The target is a transcriptional repressor from a Clostridiales bacterium, or possibly one domain of it: MNKYNTKQQELILNYLKQNHEKDLSAQMIVNYIIKKNKQCSQTTVYRQLKRLVEAGVVDKYYIDSNSVSSYYKYIKDDKCKEHIHFRCEKCGKTMHLENDDLEKIETALEKEYKVKLDPSKTVLYGQCNGCI

The starting binder is a nanobody, numbered sequentially along its chain: QVQLVESGGGLVQSGDSLRLSCTASGRTSSINMMGWYRQAPGKRRELVADINKNGDADYADSVKGRFTISRDNTKDTVYLQMNSLKPEDTAVYYCNALVFDQGADYWGKGTQVTVSS

Structure prediction before any mutation:
Amino acid sequence: MNKYNTKQQELILNYLKQNHEKDLSAQMIVNYIIKKNKQCSQTTVYRQLKRLVEAGVVDKYYIDSNSVSSYYKYIKDDKCKEHIHFRCEKCGKTMHLENDDLEKIETALEKEYKVKLDPSKTVLYGQCNGCI
Amino acid sequence: QVQLVESGGGLVQSGDSLRLSCTASGRTSSINMMGWYRQAPGKRRELVADINKNGDADYADSVKGRFTISRDNTKDTVYLQMNSLKPEDTAVYYCNALVFDQGADYWGKGTQVTVSS
């Protein structure tokens, strides 16, 4: 348990849960937390985000394949620490593959193409059902 | 745009020390935090240490008391002093720079550290 940032961790998690349908940038999260707790530094917020990502509670991802800007999302299944994200190029909606589907893709790629997928570096782009 | 170049990796014995350095170039005035991550084969990349512009440092529990991060803002360089090295410290060590306003990460190509028993 983080002995002096538990309040900020709860604020971050609640914000991410309340906005799970949106892509939340690091700056949006920082601005929200600092507004709620004026004494909190940007360094502290980023360190809390890093710890939540390391713990597998929050996922860090990139929207644009050439972007260095990061986005964060609450992981509703705490037991899945590495996910492949799907990003709709038309509406911007994001989702992640269920663990069983990820295993099927990994198995097929290894079997058929002799390659090993790195899920932490993989994002799928396309169109969601509502945008087809 | 920021480029990062690591140096100082190598092969050492258990109990030895090693010092890594990472020099940033490009738009370095925008960098708010620099740090080190490491990745062992078959493992996830994990945070080792980071340090902000004011010298405020934080460490992973596994390296506290053994590793020291420091930063020279005049040279745009971050250092990692690694003491009492163990075989489990074997990994590729990556330098990271973070720009707060964009939440943008920049990464070096990594430097191998190998600790033999």

On the target, the site includes a helical face bearing Thr43, Tyr46 and the basic Arg47, Lys50 and Arg51, a strand carrying Lys60 and Tyr62, and a loop from Ser67 to Ser70. The nanobody's CDR2 loop faces the helix, while CDR3 reaches from the helix to the strand and loop. All structures and binding outcomes here come from computation rather than experiment. Each candidate is compared with the parent sequence, the best design so far.

G55D/A104I/D105E is predicted to strengthen binding and becomes the parent sequence. Binder Glu105 keeps the salt bridge to target Lys60 but gives up aspartate's hydrogen bonds to Tyr62 and Val68. Binder Ile104 rests against target Val68 as alanine did, perhaps burying more nonpolar surface, while position 55 has no lasting contact before or after. The benefit cannot be assigned to any one change.

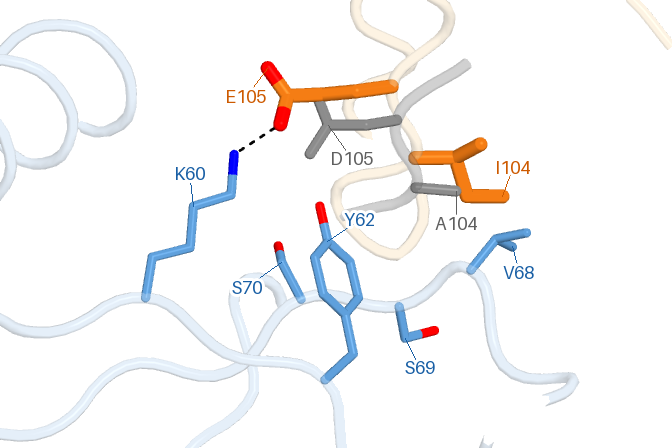
D105E and A104I near target Lys60, Tyr62 and Val68, with old side chains gray, new ones orange and target residues blue. Here and below, any dashes link polar atoms that lie close in one sampled model; the text goes by what most predictions agree on, which may be fewer bonds.

With D56T/D58E, predicted affinity decreases, and the parent sequence stays. Binder Thr56 keeps a backbone hydrogen bond to target Arg47 but cannot form aspartate's salt bridge. Binder Glu58 now pairs with target Arg47 as well as Arg51, apparently without making up for the lost charge and for hydrogen bonds lost in CDR3.

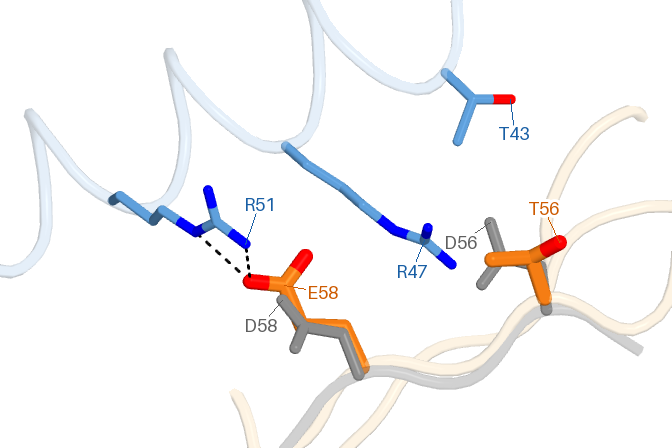
D58E and D56T beside target Thr43, Arg47 and Arg51.

The predicted effect of Y59L/D101E is neutral, and neither change is kept. Binder Tyr59 only grazes target Arg51, so little is lost when leucine makes no stable contact. Either acid at binder position 101 merely brushes target Gln27.

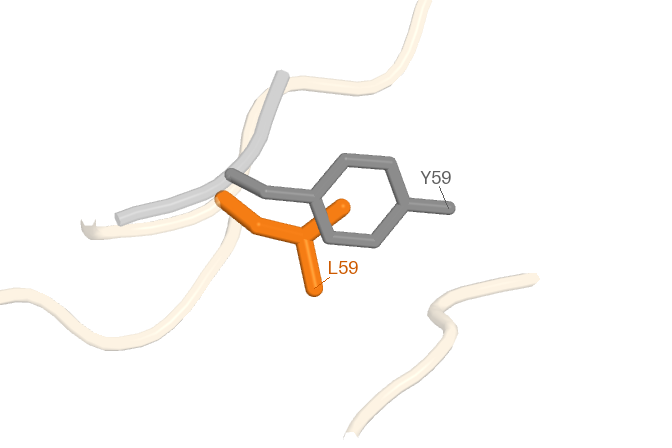
Y59L, with no target residue near enough to be drawn.

F100Y/E105D is predicted to destabilize the complex and is dropped. Binder Tyr100 sits against target Gln42, Thr43 and Tyr46 like phenylalanine and adds a hydrogen bond to Thr43, while binder Asp105 still pairs with target Lys60. Binder Asp50 stops packing against target Arg47, but the contacts offer no clear explanation. An added hydrogen bond does not guarantee a better candidate.

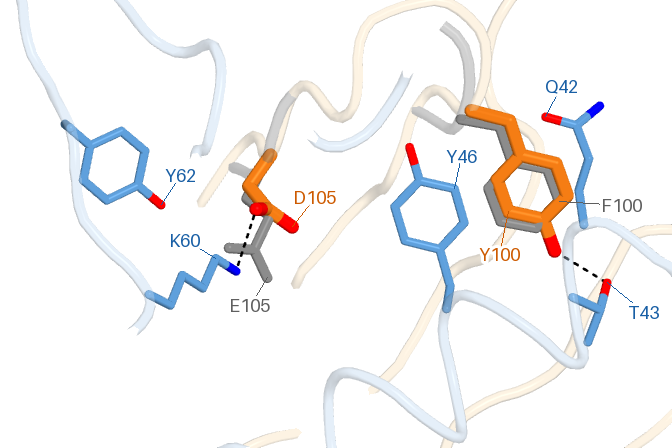
F100Y and E105D with target Gln42, Thr43, Tyr46 and Lys60.

G103S/I104V is predicted to weaken binding and is set aside. Binder Gly103 makes backbone hydrogen bonds with target Tyr46 and Ser70, whereas serine bonds only to Tyr46. Binder Val104 still meets target Val68. Glycine may allow a backbone shape that suits this spot, though the paired change leaves that uncertain.

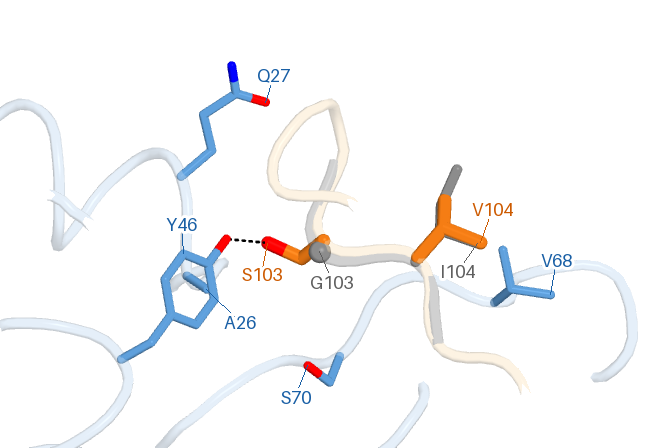
G103S and I104V near target Tyr46, Val68 and Ser70, with the old binder overlaid on the new pose.

For D58E/Q102T, predicted affinity increases, and both changes carry forward. Binder Gln102 hydrogen-bonds with target Gln27 and Ser69. Threonine lets go of Gln27, nestles against Val68 and makes backbone hydrogen bonds with Ser69 and Ser70. Its short, branched side chain favors an extended backbone, which plausibly helps CDR3 lie along the target loop. Binder Glu58 keeps aspartate's contacts with target Arg47 and Arg51, and binder Tyr37 gains a hydrogen bond to target Lys50.

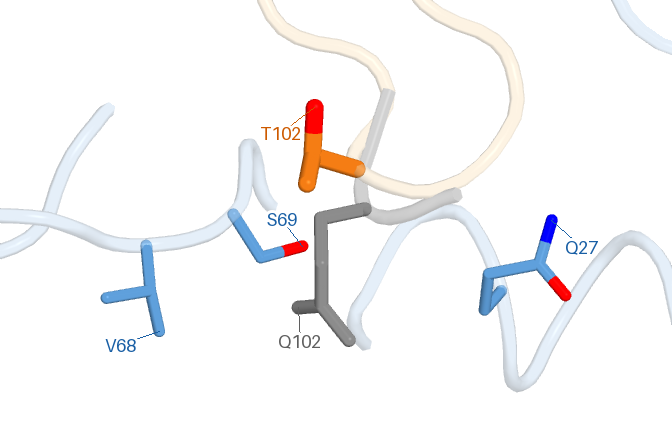
Q102T beside target Gln27, Val68 and Ser69.

L98M/I104V/E105D leaves predicted affinity about the same, so the parent sequence stands. Binder Met98 keeps leucine's contact with target Tyr46 and also reaches Lys50. The shorter binder Val104 loses target Val68, and binder Asp105 retains only its salt bridge to target Lys60. The gains and losses may cancel.

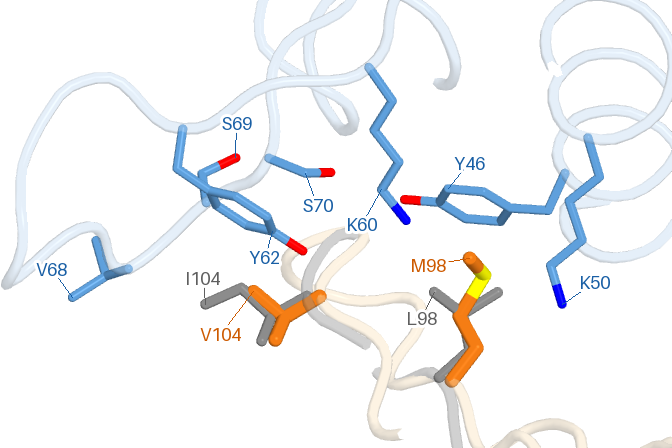
I104V and L98M among target Tyr46, Lys50, Val68 and Ser69.

D50W/T102R/I104L has a strongly negative predicted effect and is discarded. No reliable bound arrangement emerges, so only the old contacts offer clues. Tryptophan removes the binder acid that pairs with target Arg47 and Lys50, arginine puts a long cation where threonine fits the target loop, and leucine reshapes the neighboring packing. Any of these could contribute.

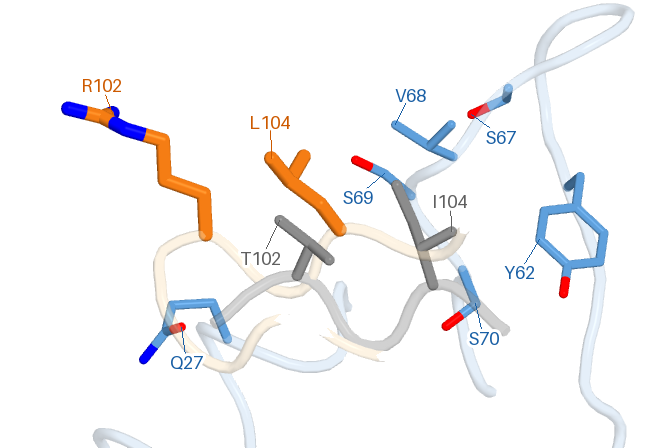
T102R and I104L with target Gln27, Tyr62 and Ser67 through Ser70.

N52L/D101G/E105D is predicted to weaken binding and is not kept. Binder Leu52 touches target Thr43 but cannot supply asparagine's side-chain hydrogen bond. The nanobody shifts, and binder Gly101 gains a backbone hydrogen bond to target Tyr46 as binder Phe100 loses its own. Binder Asp105 again holds only the salt bridge to target Lys60.

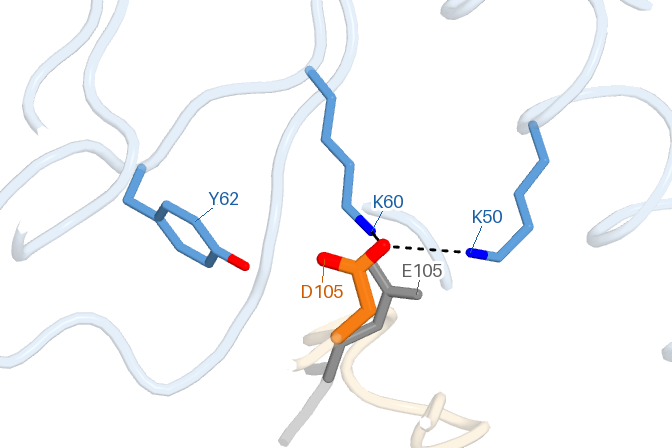
E105D near target Lys50, Lys60 and Tyr62.

With E58T/T102S, the predicted effect is negative, leaving the parent sequence in place. Binder Thr58 hydrogen-bonds to target Arg47 but forfeits the salt bridge to Arg51. Binder Ser102 preserves the backbone bonds yet, lacking threonine's methyl group, no longer packs against target Val68. Both charge pairing and nonpolar contact may matter here.

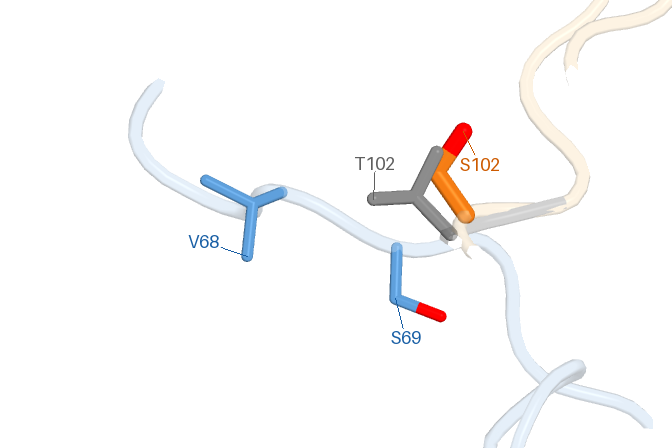
T102S beside target Val68 and Ser69.

F100W/I104V is predicted to destabilize the complex greatly and is rejected. Binder Trp100 still lies against target Gln42, Thr43 and Tyr46 but loses the backbone hydrogen bond to Gln27. Binder Val104 only skims the target, and binder Thr102 loses its bond to target Ser69. Because I104V also appears in a neutral candidate, the bulkier ring is the likelier cause, perhaps by unsettling CDR3.

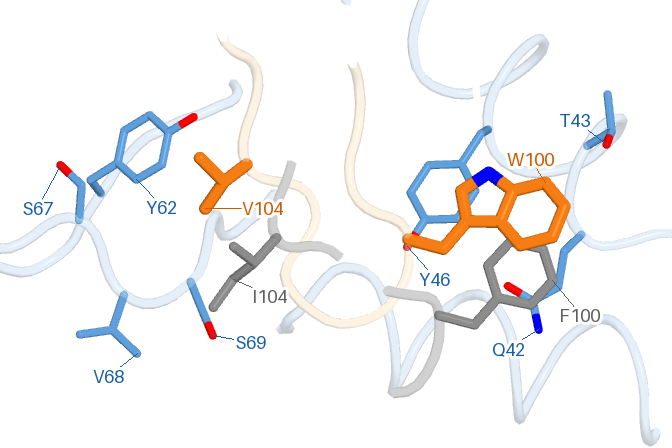
F100W and I104V with target Gln42, Thr43, Tyr46 and Val68.

For N52I/I104A, predicted affinity decreases, and the parent sequence is retained. Binder Ile52 replaces the hydrogen bond to target Thr43 with packing, while binder Ala104 reaches target Val68 but no longer Ser69. The nanobody moves, and although binder Glu105 gains hydrogen bonds, binder Thr102 loses those with target Ser70.

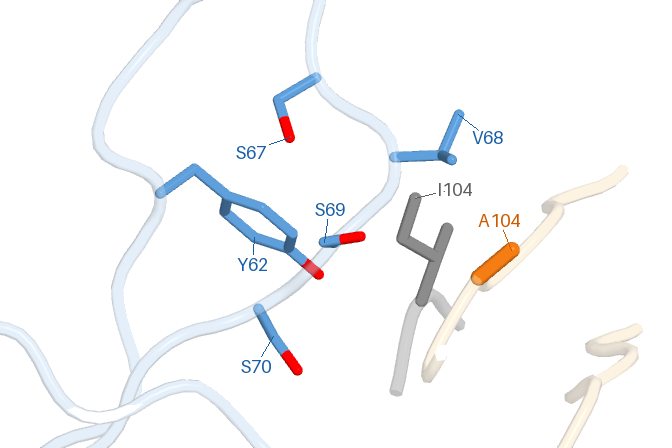
I104A near target Tyr62, Val68 and Ser69.

E58Q/F100I/E105Y is predicted to weaken binding severely and goes no further. The nanobody cannot be placed with confidence, so its new contacts are unknown. The changes remove the acids facing target Arg51 and Lys60 along with the ring against Tyr46, which probably undermines several parts of the interface together.

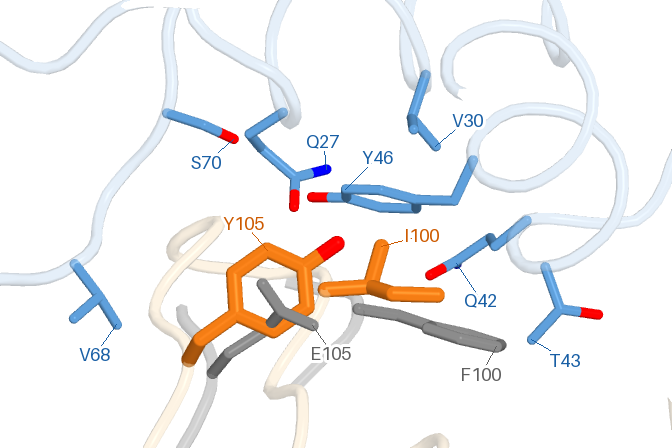
F100I and E105Y with target Gln42, Thr43, Tyr46 and Val68.

N52S/D101Y has a negative predicted effect and is dropped. Binder Tyr101 gains packing against target Gln27 and backbone bonds with Gln27 and Tyr46. However, the short binder Ser52 loses the hydrogen bond to target Thr43, and binder Tyr37 and Phe100 lose theirs to target Lys50 and Tyr46, respectively. Every replacement of binder Asn52 sacrifices its bond and fares worse, suggesting that it matters, though none is tested alone.

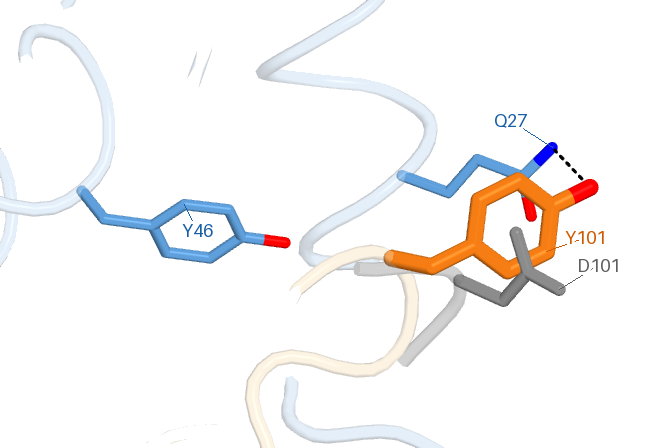
D101Y beside target Gln27 and Tyr46.

I51E/D101K is predicted to stabilize the complex and becomes the parent sequence. Before and after, binder positions 51 and 101 make only glancing contact with target Arg47 and Gln27, respectively, so direct contacts do not explain the gain. Elsewhere, binder Met33 settles against target Thr43, and target Lys50 switches its salt bridge from binder Asp50 to Glu105.

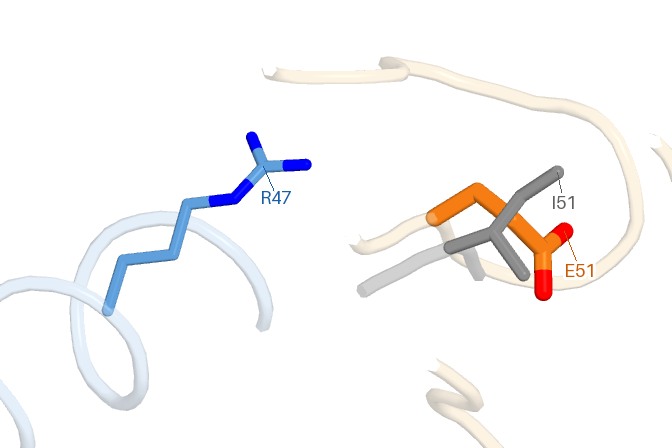
I51E near target Arg47.

The best design overall carries I51E/G55D/D58E/D101K/Q102T/A104I/D105E, and its predicted affinity is far above that of the start: QVQLVESGGGLVQSGDSLRLSCTASGRTSSINMMGWYRQAPGKRRELVADENKNDDAEYADSVKGRFTISRDNTKDTVYLQMNSLKPEDTAVYYCNALVFKTGIEYWGKGTQVTVSS

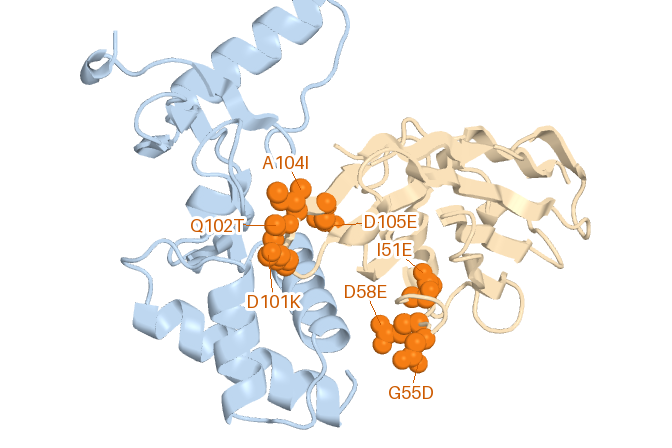
The final complex, with the target pale blue, the binder pale orange and side chains that differ from the start as orange spheres.

Because changes always come in groups, preferences at single positions remain inferences. The predictions favor acids facing the target's basic residues: binder Asp50, Asp56 and Glu58 against target Arg47 and Arg51, and binder Glu105 between target Lys50 and Lys60. They also favor binder Asn52 as a hydrogen-bond partner for target Thr43, with nonpolar binder Leu98 and Phe100 against target Tyr46. Along the target's Val68 to Ser70 loop, the preferred binder residues are a compact, branched Thr102, a flexible Gly103 and a hydrophobic Ile104. The predictions argue against removing those interface acids, replacing Asn52 with a nonpolar or shorter side chain, exchanging Phe100 even for another aromatic, and disturbing CDR3's backbone hydrogen bonds to the target loop.